A tyrosine on a helix of the target, a YlxR domain-containing protein from Mycoplasmatota, meets both CDR2 and CDR3 of the starting binder, a 124-residue nanobody.

Target sequence: MNEKNNYSRKCVVTNKIFPIDELIRFDYNKIENKVTLDLEKNKKGRGCYLLNNQELWTIFFSKKCLNRSFKTNLSSKDYEVLYKELEEVLWRKKQTE

Starting binder: EVQLVESGGGLVQPGGSLRLSCAASGRTGDTYSMGWYRQAPGKGRELVAGINSVFDSTGYADSVKGRFTISRDNAKNTLYLQMNSLRPEDTAVYYCAFSRLIPLRIRASDVNYWGQGTLVTVSS

Folding the sequences together gives this model.
């Protein structure tokens, strides 16, 4: 599916609005109490967005920004899983751009 | 504010092993990443392996996966690179890198501090 996304969301770190194409989406499934990386932006849970900027990653992970946004107590292990998945994406994107 | 001193480079035959060390001193703080880059003659610096202080997560370039292992000793502020099954194409100057960013795959220009480099030569 090649639909264009023509909307904007707030970055959880900066609180500024950016086009959806510039943002990384995290999806919270409240029933499972589970957060996942949503690269295709098609999951149905509550969203939280992070500007795709490596400088913001340090703040995002060290201050556990998803915990406040989703009102849940994600562990350091939960963040490690998300971090590893996101890091792999950056390795791949840097090679193709 | 941070100084990095590499050691452990040398001449080794193909299939051999070396262990590189990088002693860090100064004001590192608690949130950072460190890694090893290498630069072969006539080429740019490429990321070999990285580790961050927050999760101790590690990452490796595809060319070294399974052969190289990055680790650190927090008590000694020392970063290590164990290099096994060395090949001639691993010949390069290896640089220790320190970044105040935690993603491991950063541009060389985003590195805050570099060591002087240690030469690794893999040759018959």
């Amino acid at each position: 599916m090649n639909e264009k996304n023509n909307y904007s969301r707030k970055c959880v770190v900066t609180n500024k609005i950016f086009p959806i194409d510039e943002l990384i989406r995290f999806d919270y499934n409240k029933i499972e109490n589970k957060v996942t990386l949503d690269l295709e932006k098609n999951k149905k849970g509550r969203g939280c967005y992070l500007l795709n900027n490596q400088e913001l990653w340090t703040i995002f992970f060290s201050k556990k920004c998803l915990n406040r946004s989703f009102k849940t107590n994600l562990s350091s292990k939960d963040y490690e899983v998300l971090y590893k998945e996101l890091e792999e994406v950056l390795w791949r994107k840097k090679q193709t751009e | 504010e941070v100084q990095l001193v590499e050691s452990g480079g040398g001449l080794v035959q193909p299939g051999g092993s070396l262990r590189l060390s990088c002693a860090a001193s100064g004001r590192t703080g608690d949130t950072y990443s460190m890694g090893w880059y290498r630069q072969a003659p006539g080429k740019g610096r490429e990321l070999v392996a990285g580790i961050n202080s927050v999760f101790d997560s590690t990452g490796y370039a595809d060319s070294v996966k399974g052969r190289f292992t990055i680790s650190r000793d927090n008590a000694k502020n020392t970063l290590y690179l164990q290099m096994n099954s060395l090949r001639p194409e691993d010949t390069a100057v290896y640089y220790c890198a320190f970044s105040r960013l935690i993603p491991l795959r950063i541009r060389a220009s985003d590195v805050n501090y570099w060591g002087q480099g240690t030469l690794v030569t893999v040759s018959s």

That tyrosine is Y83, with residues numbered sequentially along each chain rather than by an antibody scheme. The target's helices also present the aromatic W57, F61, Y79 and W91, among polar residues such as Q54, T58 and E87. All structures and binding effects here come from a prediction model, with none measured in a laboratory. Each variant is built on the baseline, the best design so far.

## P103F + R105Q

In CDR3, P103 rests on target Q54 and W57, while R105 touches W91 and K94 and makes backbone hydrogen bonds to Q54 and E87. Would you regret ordering P103F + R105Q?

No, predicted binding improves greatly, and this becomes the baseline. F103 reaches target W57, F61, Y83, L86, E87 and L90, while Q105 keeps arginine's contacts and adds L90. The ring plausibly fills a hydrophobic pocket, though this variant cannot separate the two swaps.

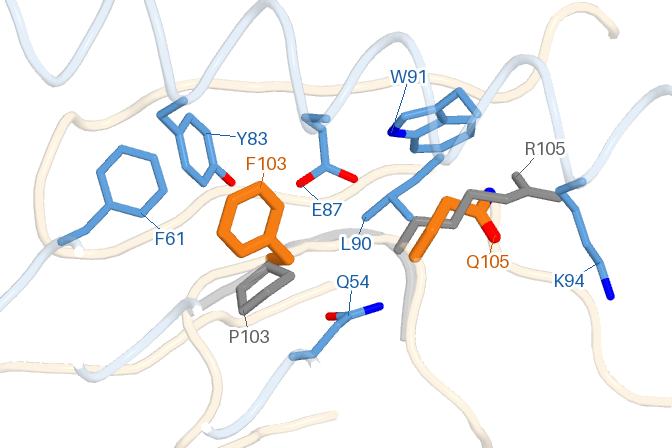
P103F + R105Q, with old side chains in gray, new ones in orange, and target residues including F61, Y83 and W91 in blue. Dashes in these pictures mark polar contacts in a single prediction; a bond that most other predictions lack is treated as absent in the text.

## G59Y

G59 in CDR2 only grazes target W91. Does G59Y show enhanced affinity over the baseline?

No, predicted affinity is greatly diminished. Y59 finds no lasting partner. Despite new contacts elsewhere, binder L47 loses target W91 and binder N52 loses Y83, suggesting that the added bulk shifts the nanobody.

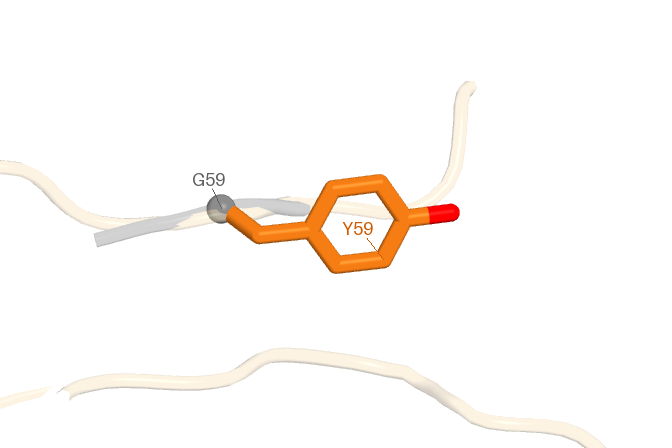
G59Y, with the old binder laid onto the new pose and no target residue near enough to draw.

## N52D

N52 in CDR2 lies against target Y83 and hydrogen-bonds to it. Does N52D bind more tightly than the baseline?

No, modelled binding is much weaker. D52 keeps both interactions, so the contacts do not explain the drop. Partly burying a negative charge may be costly.

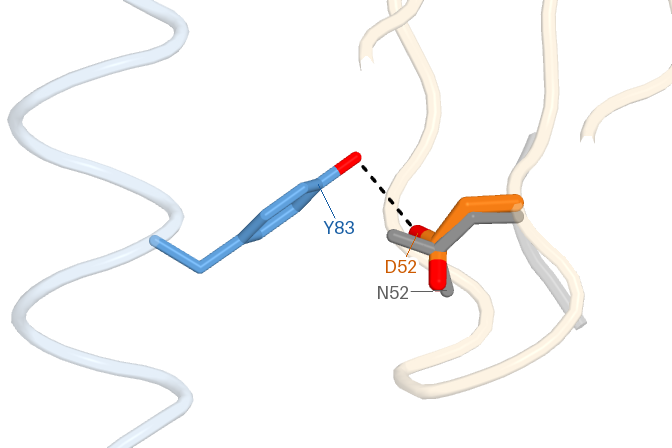
N52D beside target Y83.

## R100N + I106E

In CDR3, R100 brushes target T58 and I106 brushes Q54. Is R100N + I106E tolerated without loss of affinity?

No, much of the predicted affinity is lost, and no reliable pose emerges. Both swaps make the loop more negative, which may suit it poorly near target E55 and E87.

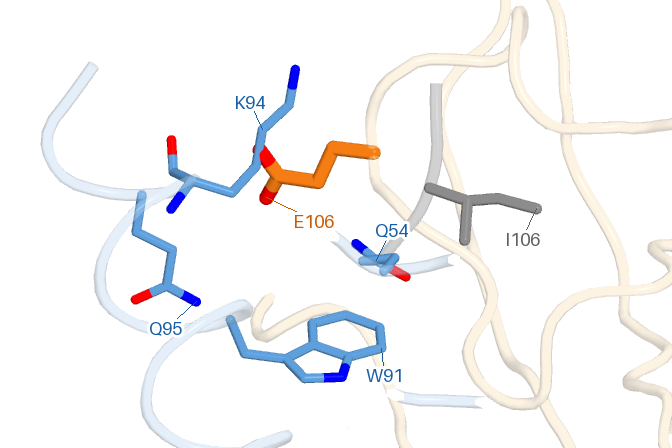
I106E laid onto the baseline pose, with target Q54, W91, K94 and Q95.

## Q105I

Binder Q105 lies against target L90, W91 and K94, with backbone hydrogen bonds to Q54 and E87. What would you expect from Q105I?

Expect much weaker binding. The model cannot place this variant with confidence. Isoleucine branches close to the backbone and may disturb the shape those bonds require.

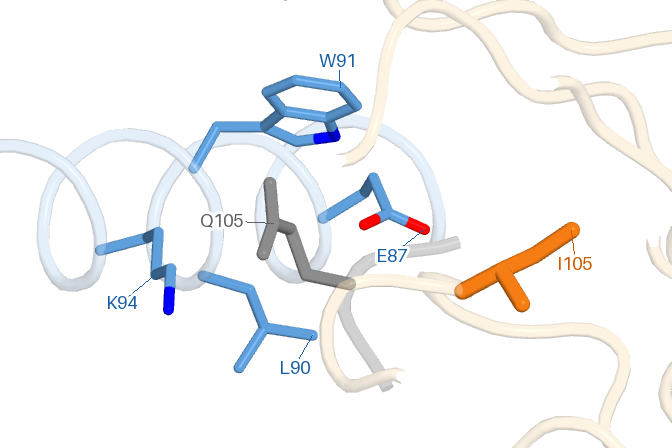
Q105I laid onto the baseline pose, with target E87, L90, W91 and K94.

## L101N + I102P

In CDR3, L101 touches target Q54 and E55, while I102 touches T58, F61 and Y83 and makes backbone hydrogen bonds to T58 and Y83. Could L101N + I102P cost the binder some grip?

Yes, the predicted grip loosens sharply, leaving the pose uncertain. Proline removes a backbone hydrogen-bond donor and constrains the loop, although asparagine may also contribute.

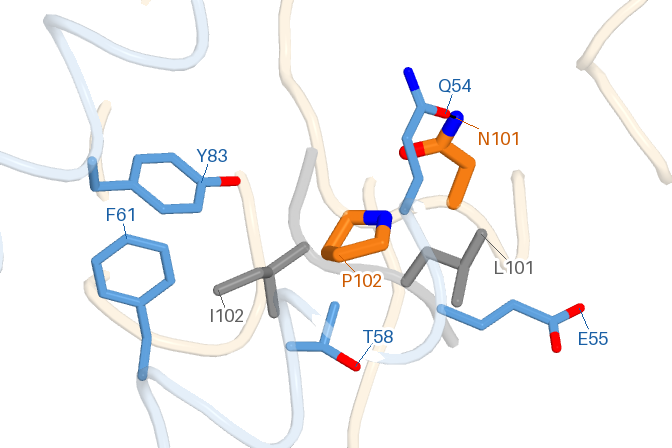
L101N + I102P with target Q54, E55, T58, F61 and Y83.

## F103Y

Binder F103 nestles among target W57, F61, Y83, L86, E87 and L90. Would you regret ordering F103Y?

Probably, as predicted binding gets far worse. No dependable complex emerges. The only addition is a hydroxyl, which this largely nonpolar pocket may have neither the room nor a partner for.

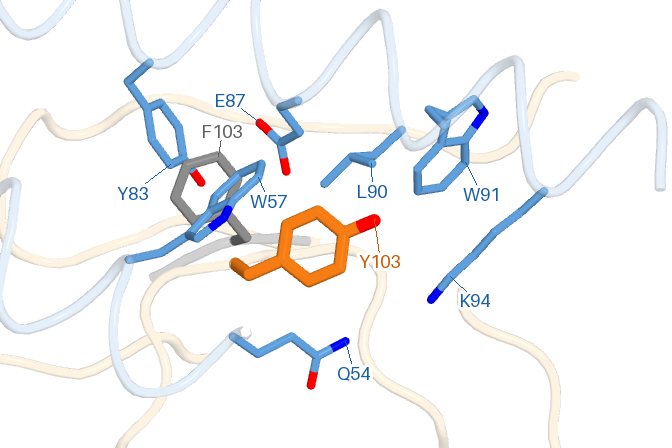
F103Y with target residues including W57, Y83, E87 and L90.

## F55L + L101V

F55 in CDR2 contacts target F61, Y79, E80 and Y83, and binder L101 contacts Q54 and E55. Does F55L + L101V enhance affinity?

No, computed affinity falls steeply, and the binder's placement is unresolved. Both side chains shrink, so either could leave a gap in the packing.

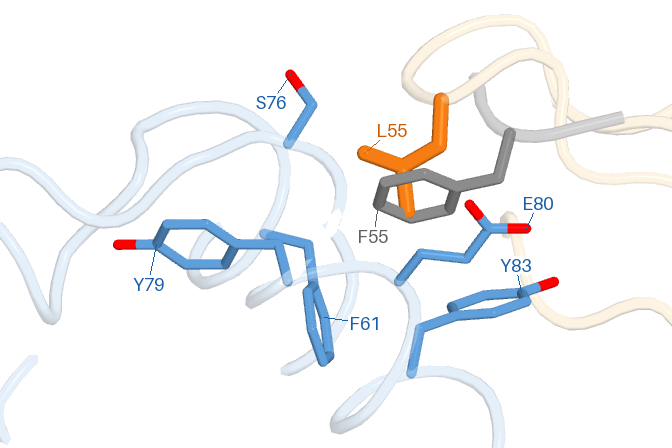
F55L with target F61, S76, Y79, E80 and Y83.

## G59E

Binder G59 sits just within reach of target W91. Does G59E bind more tightly than the baseline?

No, predicted binding is weaker. E59 makes no stable contact, binder L47 leaves target W91, and binder N52 and S57 stop packing against Y83. Since tyrosine causes similar losses, this position may need glycine's small size or flexibility.

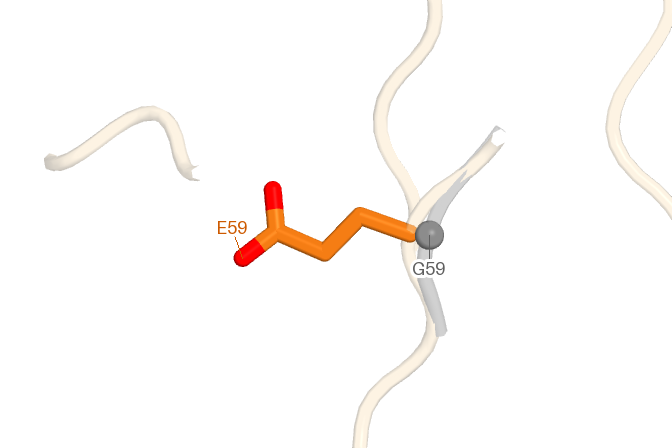
G59E, with the old binder laid onto the new pose and no target residue near enough to draw.

## F55W

The ring of binder F55 leans on target F61, Y79, E80 and Y83. Is F55W tolerated without loss of affinity?

Yes, predicted affinity even improves, and F55W joins the baseline. W55 gives up target F61 but keeps the others, and hydrogen-bonds to S76, including its backbone. Tryptophan likely helps by combining a broad aromatic face with a hydrogen-bond donor.

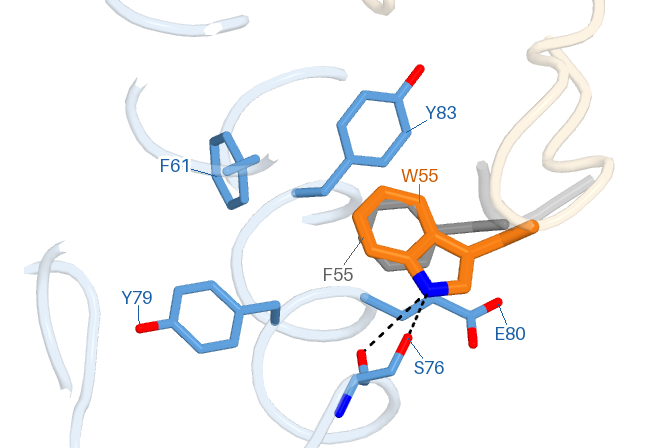
F55W with target F61, S76, Y79, E80 and Y83.

## W55L + F103P

Binder W55 bonds to target S76 and covers Y79, E80 and Y83, while binder F103 occupies the pocket beside W57. What would you expect from W55L + F103P?

Expect far weaker binding. The model finds no convincing arrangement, perhaps because both loops lose an aromatic anchor at once.

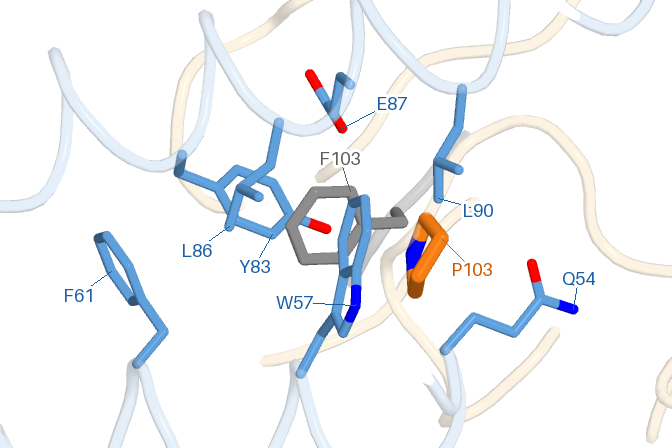
F103P with target residues including W57, F61, L86 and L90.

## W55L + Q105N

Binder W55 lies by target S76 and Y79, and binder Q105 by L90, W91 and K94. Could W55L + Q105N cost some grip?

Yes, the modelled grip loosens greatly, with no trustworthy pose. Leucine cannot reproduce tryptophan's hydrogen bonds and asparagine has less reach than glutamine, so either could be responsible.

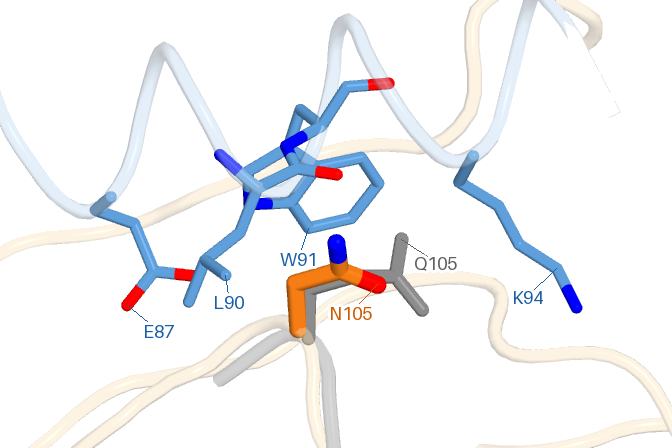
Q105N laid onto the baseline pose, with target E87, L90, W91 and K94.

## W55D + I106L

Binder W55 presses against target Y79, E80 and Y83, whereas binder I106 hardly meets Q54. Would you regret ordering W55D + I106L?

Probably, since predicted binding is far worse. The pose is uncertain, but trading a ring for an acid beside target E80 could cost packing and add repulsion. The effect of I106L is not isolated.

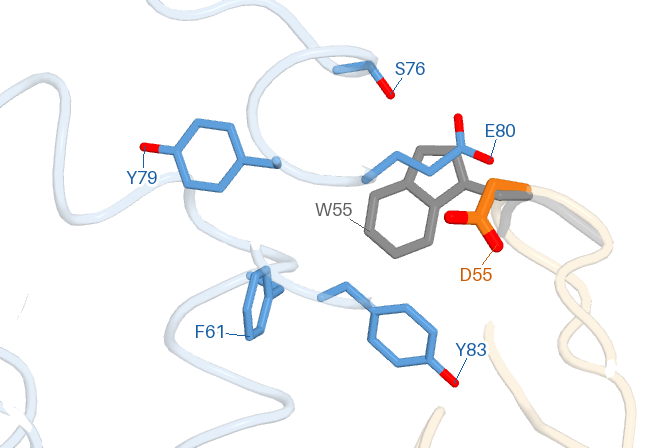
W55D laid onto the baseline pose, with target F61, S76, Y79, E80 and Y83.

## F103P + I106V

Binder F103 spans the pocket from target W57 to L90, and binder I106 skims Q54. Does F103P + I106V show enhanced affinity?

No, predicted affinity is much diminished. P103 reaches only target Q54 and W57, and binder I102 loses F61, while V106 still skims Q54. An emptied pocket is a likely cause, though valine may share the blame.

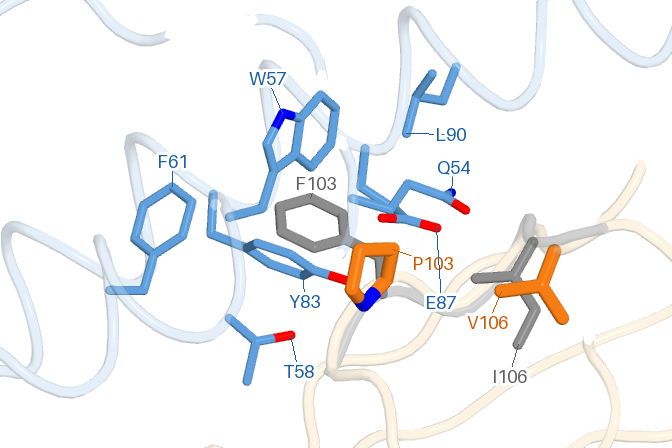
F103P + I106V with target residues including Q54, W57, F61 and Y83.

## F103L

Binder F103 touches target W57, F61, Y83, L86, E87 and L90. Does F103L bind more tightly than the baseline?

No, computed binding is far weaker. L103 touches target Q54, W57 and E87 and makes a backbone hydrogen bond to Y83, but misses F61, L86 and L90. Binder N52 also loses its bond to Y83. Hydrophobicity seems insufficient without phenylalanine's size and shape.

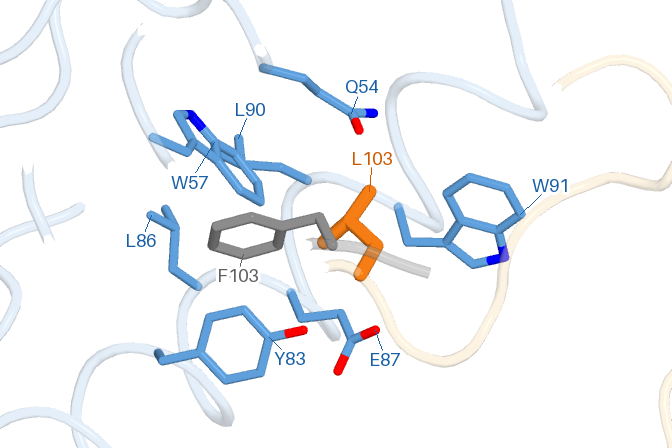
F103L with target residues including W57, Y83, L86 and L90.

## I106Y

Binder I106 makes only glancing contact with target Q54. Is I106Y tolerated without loss of affinity?

No, predicted affinity drops. Y106 finds no steady partner, and neighboring Q105 loses its backbone bond to target E87. Position 106 may therefore help shape the loop.

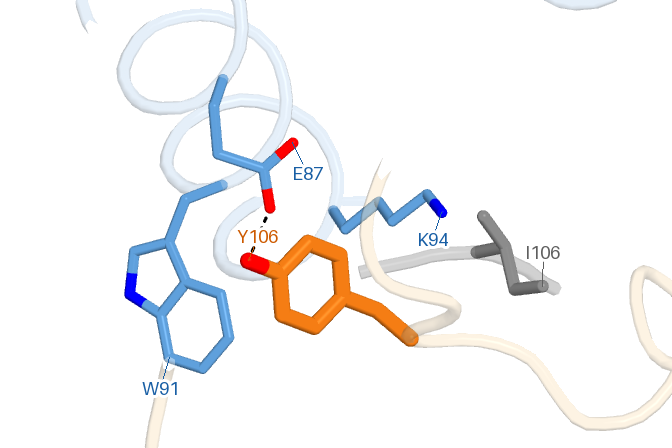
I106Y, with the old binder laid onto the new pose, near target E87, W91 and K94.

## I102L

Binder I102 sits against target T58, F61 and Y83, with backbone hydrogen bonds to T58 and Y83. What would you expect from I102L?

Expect stronger binding, and this swap joins the baseline. L102 keeps its bonds and packing with target T58 and Y83 but loses F61, so its contacts do not explain the gain. Moving the branch away from the backbone may ease the loop's fit.

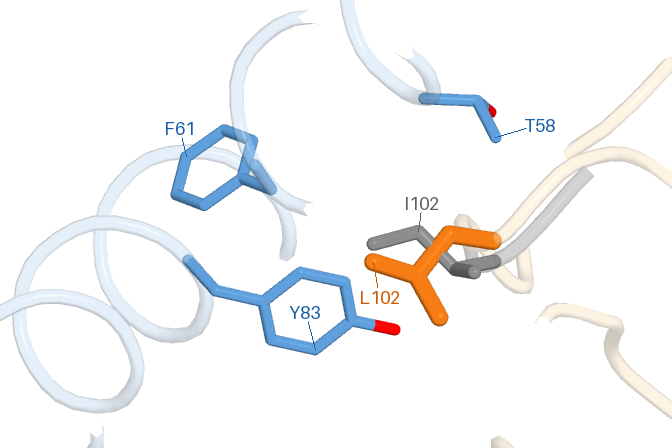
I102L with target T58, F61 and Y83.

## What the target wants

The best design carries F55W + I102L + P103F + R105Q and is predicted to bind far better than the start, with a confidently modelled interface.

Final binder: EVQLVESGGGLVQPGGSLRLSCAASGRTGDTYSMGWYRQAPGKGRELVAGINSVWDSTGYADSVKGRFTISRDNAKNTLYLQMNSLRPEDTAVYYCAFSRLLFLQIRASDVNYWGQGTLVTVSS

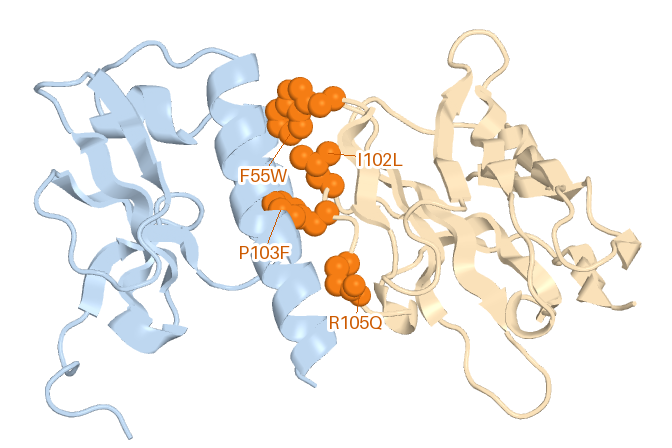
The final complex, with the target in pale blue, the binder in pale orange and the changed side chains as orange spheres.

The predictions favor two aromatic anchors on the binder: phenylalanine at 103 for the pocket lined by target W57, F61, L86 and L90, and tryptophan at 55 to cover Y79 and Y83 while bonding to S76. They also favor a CDR3 whose backbone at 102, 104 and 105 bonds to target Q54, T58, Y83 and E87. Leucine is preferred at 102, and glutamine suits 105, though its advantage over arginine is never tested alone.

In support, neutral N52 and S57 of the binder meet target Y83, while framework residues L47 and D62 reach target W91 and Q95, respectively.

The predictions argue against tyrosine or leucine at binder position 103, isoleucine at 105, aspartate at 52, and tyrosine or glutamate in place of G59. Paired swaps that shrink an anchor, put proline into CDR3 or make that loop more negative also fare poorly. Even binder G59 and I106, which scarcely reach the target, are best kept on this evidence, since swapping them can disturb contacts made by other residues.